# Designing a minibinder against a Hymenobacter DUF2314 protein

A tryptophan in a loop near the C-terminus marks the binding site on our target, a DUF2314 domain-containing protein from Hymenobacter. Around it lie hydrophobic side chains, polar loops and an acidic helix. The binder has 65 residues and three helices. All structures and binding effects here are computed, and none has been tested experimentally.

Target sequence: MFLKTTSLLPRVLLAGSLLLSNCSSAPDDKVERAGEPTIYNVEAEDPEMQMAMKQGKATFPQFMAAIAQPDSTITNPAIKVPYEQDGQTEFLWLTDPTIEHGTLYGIIGNKPEYTNQVKEGDKVVIDTTLMADWNYVQHNRLIGGYTVKLLRNRMSAEERADFDESTGWDFGQ

Starting binder: MDDWDFDEFLRRARERAERLRGSGRDPADALAQLVFQYVLPYGPRPLTKEQRERIKRLVREVRRR

Predicted structure:
């Protein structure tokens, strides 16, 4: 029996469960909240997440080295990139990175929840000055993914166990 | 399939995994990446236990192929 939840992408919207549509009509709310605080903005305003993104940016040369000389033991390379629209920031993970004449490209890895600037499957240029995180898997371990590891640490023990089983990856040091 | 995108997400995830099987990529790893993209980037709104169980079943199914 499958429970319906409001999506994540919805859940994530789910994303969703945390903020979402604004119930902005509260009587004492004099100021329209332009775009209620949604999960799309949570990462941009979270100090711990900002520190994780700083680490992702600082270590990005390791990712670029990994994809410049492909190694069959490396899988799932991906880069986290912000998209800003209407005062909201939505982070998306781009997959299948390629370097063509010095330009880094990636494929939009999932359907955006908010932005209409891109859609799943689009090949886009990655602005390396704006990327926020990266990861790849090697020998079953997630390398990089500093924002990923932060969020995983915020899960309950049961949620982490389910997540680790679903990915099959090792997140330990 | 109607009011909750989760069923649609799983359907698309399955289809994506099957397409990747023909491409030489490990579809289970691609599915794991997709799961992680939906569970983690948005943090404080985790999937329900039932949704997590459905994802685990899909991953096991894809890995057996």
């Amino acid at each position: 029996m499958f429970l319906k939840t409001t999506s994540l992408l919805p859940r994530v919207l789910l994303a969703g469960s945390l903020l979402l549509s604004n119930c902005s009509s509260a009587p004492d709310d004099k100021v329209e909240r332009a775009g209620e605080p949604t999960i799309y903005n949570v990462e941009a305003e979270d100090p711990e997440m900002q520190m994780a993104m700083k680490q992702g940016k600082a270590t990005f040369p390791q990712f670029m080295a990994a994809i410049a000389q492909p190694d069959s033991t490396i899988t799932n390379p991906a880069i986290k990139v912000p998209y800003e629209q209407d005062g909201q920031t939505e982070f998306l993970w781009l997959t299948d990175p390629t370097i063509e004449h010095g330009t880094l490209y990636g494929i939009i890895g999932n359907k955006p929840e908010y932005t209409n600037q891109v859609k799943e499957g689009d090949k886009v240029v990655i602005d390396t000055t704006l990327m926020a995180d990266w990861n790849y898997v090697q020998h079953n371990r997630l390398i990089g993914g500093y924002t990923v590891k932060l969020l995983r640490n915020r899960m309950s023990a049961e949620e982490r166990a389910d997540f680790d089983e679903s990915t099959g990856w090792d997140f330990g040091q | 399939m109607d009011d909750w995108d989760f069923d649609e997400f799983l359907r698309r995830a399955r289809e994506r995994a099957e397409r990747l099987r023909g491409s030489g990529r490990d579809p289970a790893d691609a599915l794991a990446q997709l799961v992680f993209q939906y569970v983690l980037p948005y943090g404080p709104r985790p999937l329900t236990k039932e949704q997590r169980e459905r994802i685990k079943r899909l991953v096991r199914e894809v890995r057996r192929r």

The binder's second helix sets A32, F36 and L40 against a hydrophobic patch that includes the target's W93, V148, F163 and W169. Its third helix offers basic side chains to the target's E158, D162 and E165. This design is the current lead as we begin.

## R12K, Y42V and L47Y

Binder R12 grazes target K111 and E120, Y42 rests on target I39, and L47 makes no lasting contact. The three edits are a probable impairment of binding. V42 still meets I39, but the binder shifts and its L40 loses target M155 and F163. That loss of hydrophobic contact may explain the decline, though no single edit can be blamed.

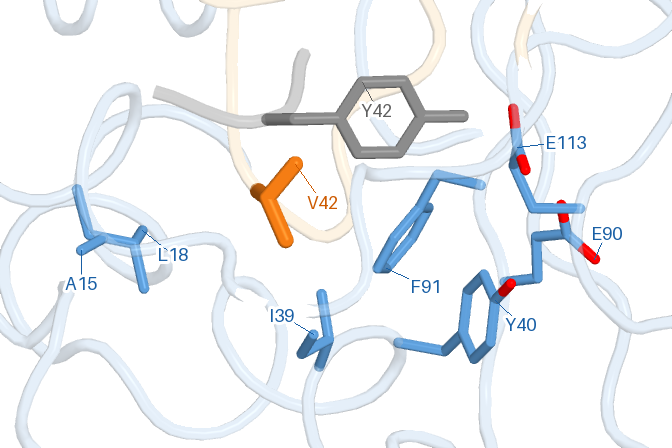
Y42V near target I39, Y40 and F91, with the old side chain gray, the new one orange and target residues blue. Here and below, any dashes link polar atoms that lie close in one sampled model; only those that persist from model to model count as bonds in the text.

## P44S and K49R

Binder P44 is clear of the target, while K49 pairs with target E158. Relative to the current lead, these edits seem to leave predicted complex formation unaffected. S44 only brushes target I39, and R49 keeps the salt bridge, suggesting that either basic residue serves.

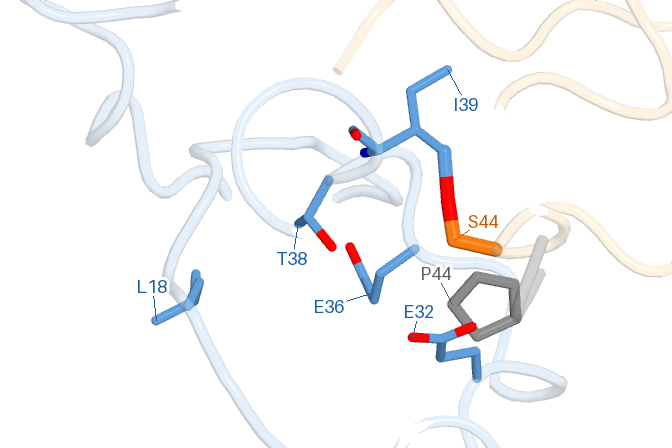
P44S near target T38 and I39.

## L34Q

Binder L34 lightly touches target G109 and N110. Once L34Q is introduced, the binder is predicted to be neither tighter nor weaker. Glutamine skims the same loop and target E120 without forming hydrogen bonds, so its amide apparently goes unused in this pose.

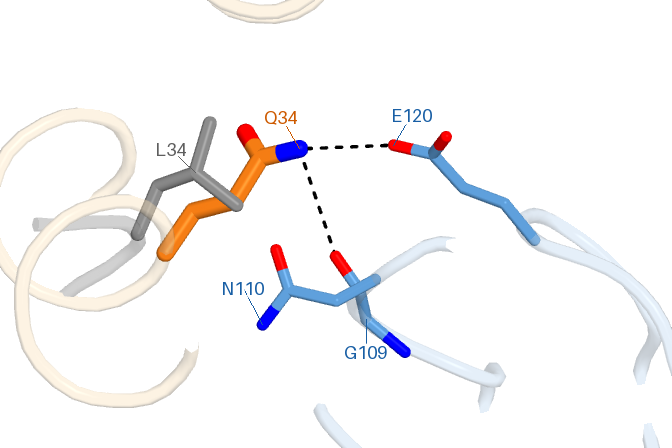
L34Q beside target G109, N110 and E120.

## D29L and R45K

Binder D29 lies against target N76, and loop residue R45 has no regular partner. With these edits, the modeled interaction is badly undermined. L29 reaches target W169 as well as N76, while K45 stays free. The binder moves, however, separating its Q37 from target W93 and its L40 from target F163. The new contact may come at the expense of better ones.

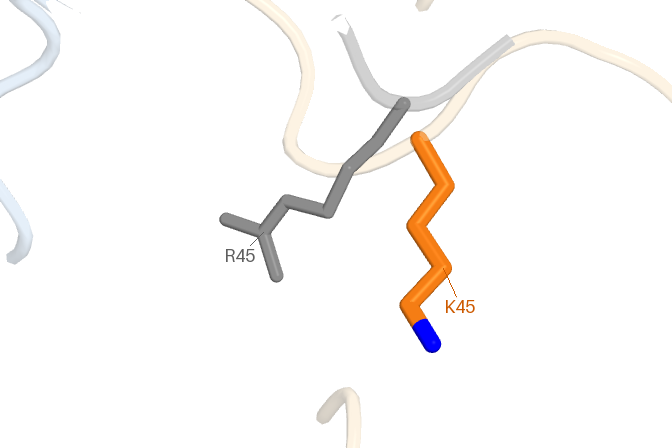
R45K, with the old binder laid onto the new pose and no target residue close enough to draw.

## R54K

R54, on the binder's third helix, does not engage the target. All told, the R54K variant is expected to bind no differently. Lysine also stays off the interface and keeps the charge, which probably explains the tolerance.

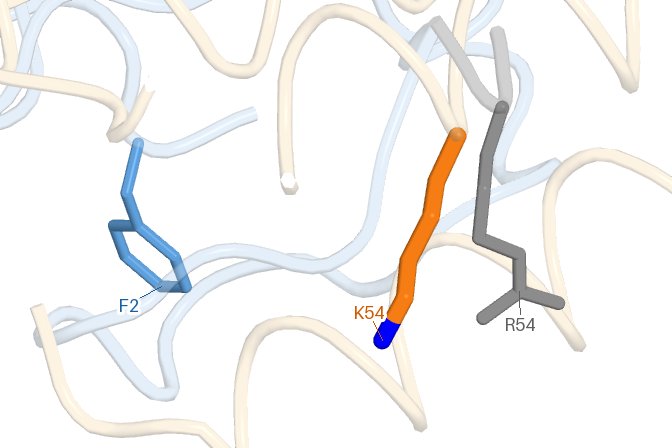
R54K near target F2.

## D5F, L40E and I55T

Binder L40 nestles among target V148, L151, R152, M155 and F163. I55 just reaches target S166, and D5 makes no contact. Predicted binding deteriorates sharply, and the variant finds no reliable placement on the target. L40E is the natural suspect, since burying a carboxylate among nonpolar side chains is costly, but the other edits could contribute.

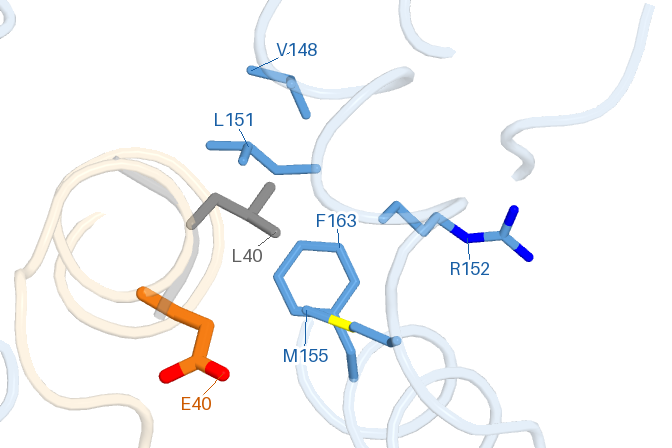
L40E among target V148, L151, R152, M155 and F163, with the variant laid onto the earlier pose.

## D3K, F6W and I55A

Binder D3 and F6 sit away from the target, while I55 grazes target S166. The likely effect is a severe impairment of binding. None of the new side chains holds a contact, yet the pose changes, breaking salt bridges from binder R16 to target E120 and binder K49 to target E158. Resizing hydrophobic residues may disturb the packing of the binder's own helices.

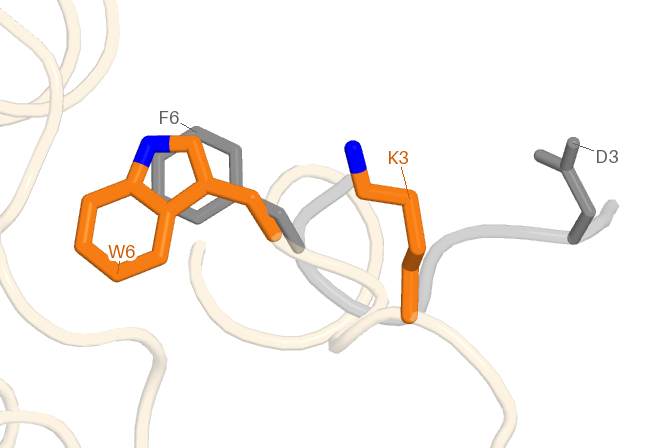
D3K and F6W, with the old binder laid onto the new pose and no target residue close enough to draw.

## F36M, P44D and E50D

Binder F36 sits among target W93, V148, F163 and W169, whereas P44 and E50 touch nothing consistently. In the model, these edits seem to favor complex formation, and the variant becomes the current lead. M36 gives up W93 for target L142, and binder Y42 moves from target I39 to V42 and D46. Flexible methionine may fit the patch more easily, although D44 and D50, both off the interface, could act indirectly.

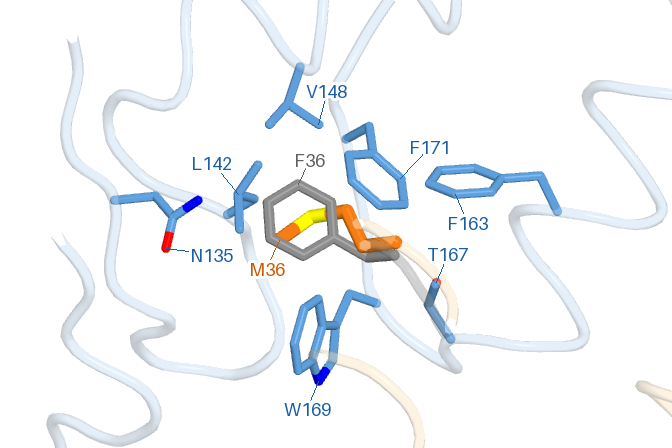
F36M among target L142, V148, F163 and W169.

## M36I

Binder M36 now contacts target L142, V148, F163 and W169. With M36I, the binder is computed to be neither tighter nor weaker, so methionine stays. Isoleucine trades L142 for target W93 and keeps the rest. The patch appears to accept more than one hydrophobic shape.

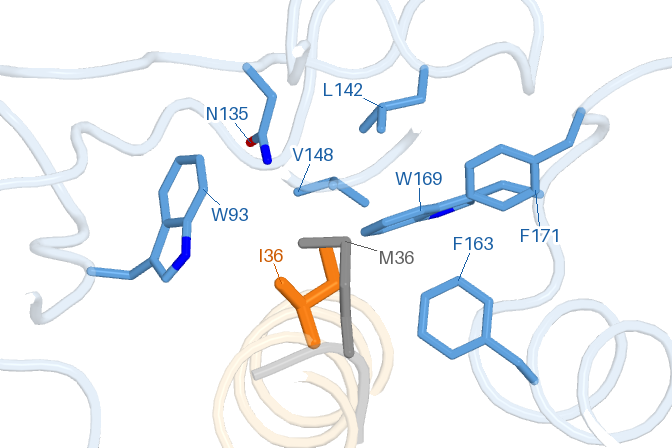
M36I among target W93, L142, V148, F163 and W169.

## D2M, R12K and A32V

Binder A32 fits against target T167 and W169, while D2 and R12 have no stable partners in the current lead. These edits undermine the predicted interaction. V32 keeps alanine's neighbors, and M2 and K12 stay free, but binder V39 loses target F163 and binder Q37 rearranges along the target's F91–W93 strand. Valine's bulk may displace the helix, though R12K has now appeared in two setbacks without being tested alone.

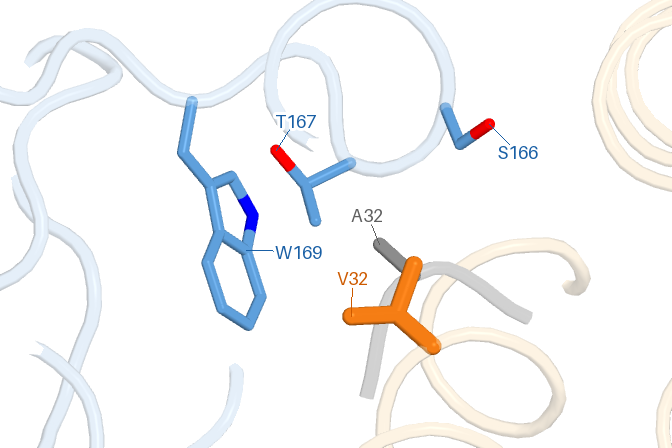
A32V beside target S166, T167 and W169.

## L34I

Binder L34 makes only glancing contact with target N110. Overall, the L34I variant is predicted to bind as before. Isoleucine loses even that contact, suggesting that hydrophobic packing here contributes little.

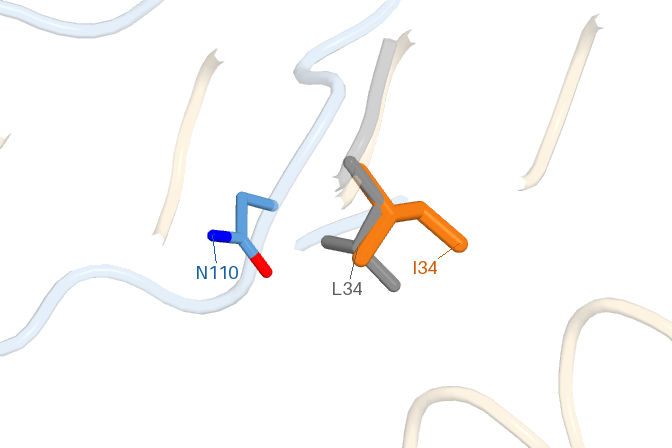
L34I near target N110.

## P41G

P41, in the loop after the binder's second helix, has no lasting target contact. Here the prediction is that binding improves, and P41G joins the current lead. Glycine merely brushes target P37 and I39, but the binder resettles: its M36 gains target W93 while its Y42 leaves target V42 and D46. A freer backbone may let the helix seat better.

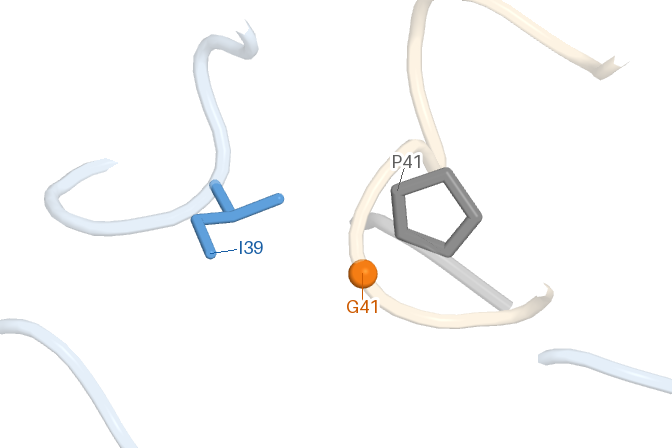
P41G near target I39.

## R25K and L34Q

Binder R25 is only in marginal contact with target D96, as is L34 with target G109 and N110. The pair is a probable improvement in binding and is carried forward. K25 forms a salt bridge with D96, and Q34 hydrogen-bonds to the G109 backbone, N110 and target E120. Binder Q33 also bonds to target N76 and N135. L34Q alone was neutral earlier, so its polar network may depend on K25 or the intervening edits.

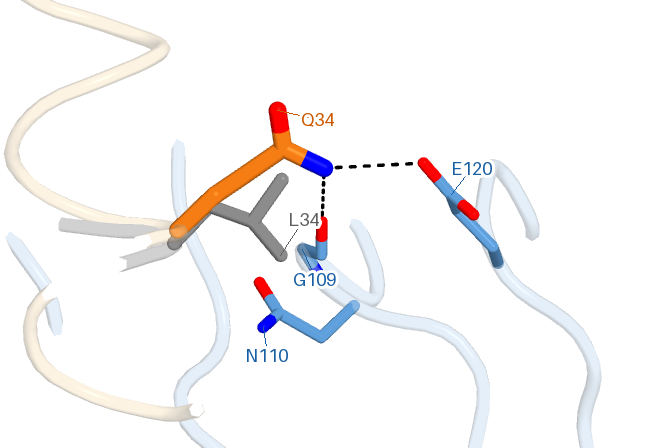
L34Q beside target G109, N110 and E120.

## Q37F, P46K and V59A

Binder Q37 hydrogen-bonds to the backbone of target W93 and leans on W93 and N110. V59 touches target S166, and P46 is free. These edits seem to leave modeled complex formation unchanged and are not kept. F37 gives up the hydrogen bond but adds contact with target A78, T95 and G109. K46 pairs with target E159, and A59 retains S166. Gains and losses may simply cancel.

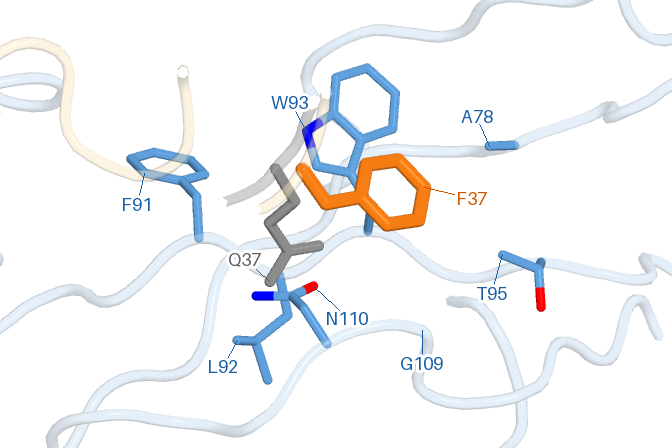
Q37F among target A78, W93, T95, G109 and N110.

## G22R

G22 lies in a binder loop, clear of the target. After G22R, the binder is expected to be no tighter and no weaker, and the current lead stands. Arginine finds no partner, and the charge probably offers little without one.

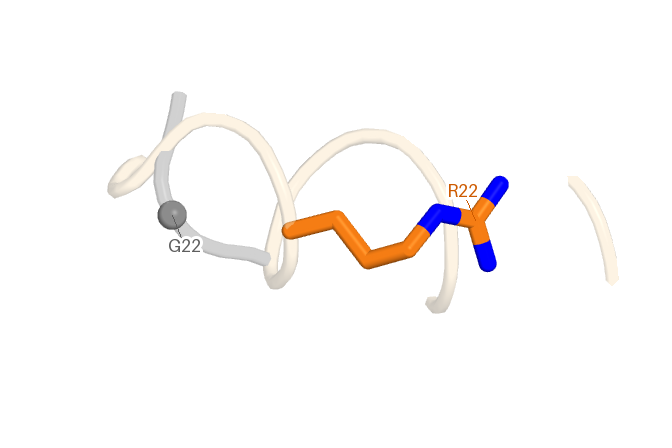
G22R, with no target residue close enough to draw.

## M1Q, G43H and K56H

Binder K56 lies along target D162 and E165, forming a salt bridge with D162. M1 and G43 make no contact. Together, the edits severely undermine the computed interaction. H56 hydrogen-bonds to the D162 backbone and target S166 but loses the salt bridge, as expected of a mostly neutral side chain. H43 brushes target I39 and E113, among others, and Q1 stays free. Either the lost charge or the lost glycine flexibility could be responsible.

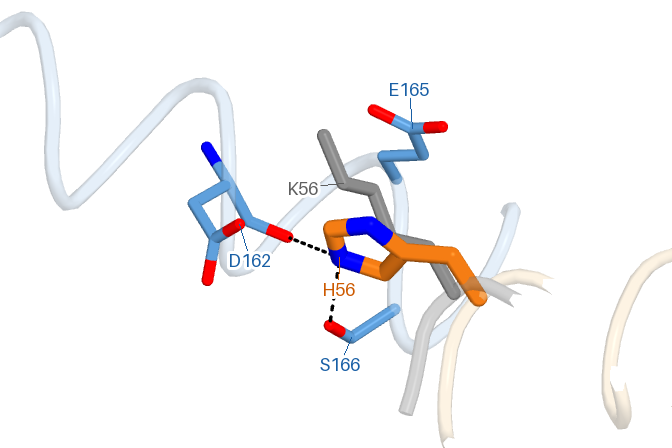
K56H beside target D162, E165 and S166.

## The final design and what the target wants

The best design carries R25K, L34Q, F36M, P41G, P44D and E50D. It is predicted to bind far better than the start, with a confidently modeled interface.

Final binder: MDDWDFDEFLRRARERAERLRGSGKDPADALAQQVMQYVLGYGDRPLTKDQRERIKRLVREVRRR

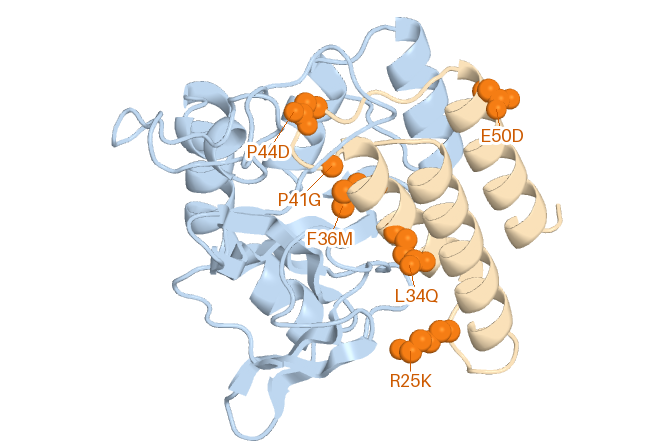
The final complex, with the target pale blue, the binder pale orange and side chains that differ from the start as orange spheres.

The predictions favor a hydrophobic center on the binder's second helix: methionine or isoleucine at 36 against target W93, V148, F163 and W169, leucine at 40 beside it, and a small alanine at 32. Glycine at 41 helps, perhaps by letting that helix settle.

Around this center, the favored design is polar. Binder K25 meets target D96, Q34 bonds to the target's G109–N110 loop, and Q33 bonds to target N76 and N135. Basic residues at binder positions 49, 52, 56 and 60 complement target E158, D162 and E165.

The predictions argue against an acid at binder position 40, extra bulk at 32, leucine at 29, loss of charge at 56 and shrinking I55. Each came with other edits, so these are cautions rather than isolated effects.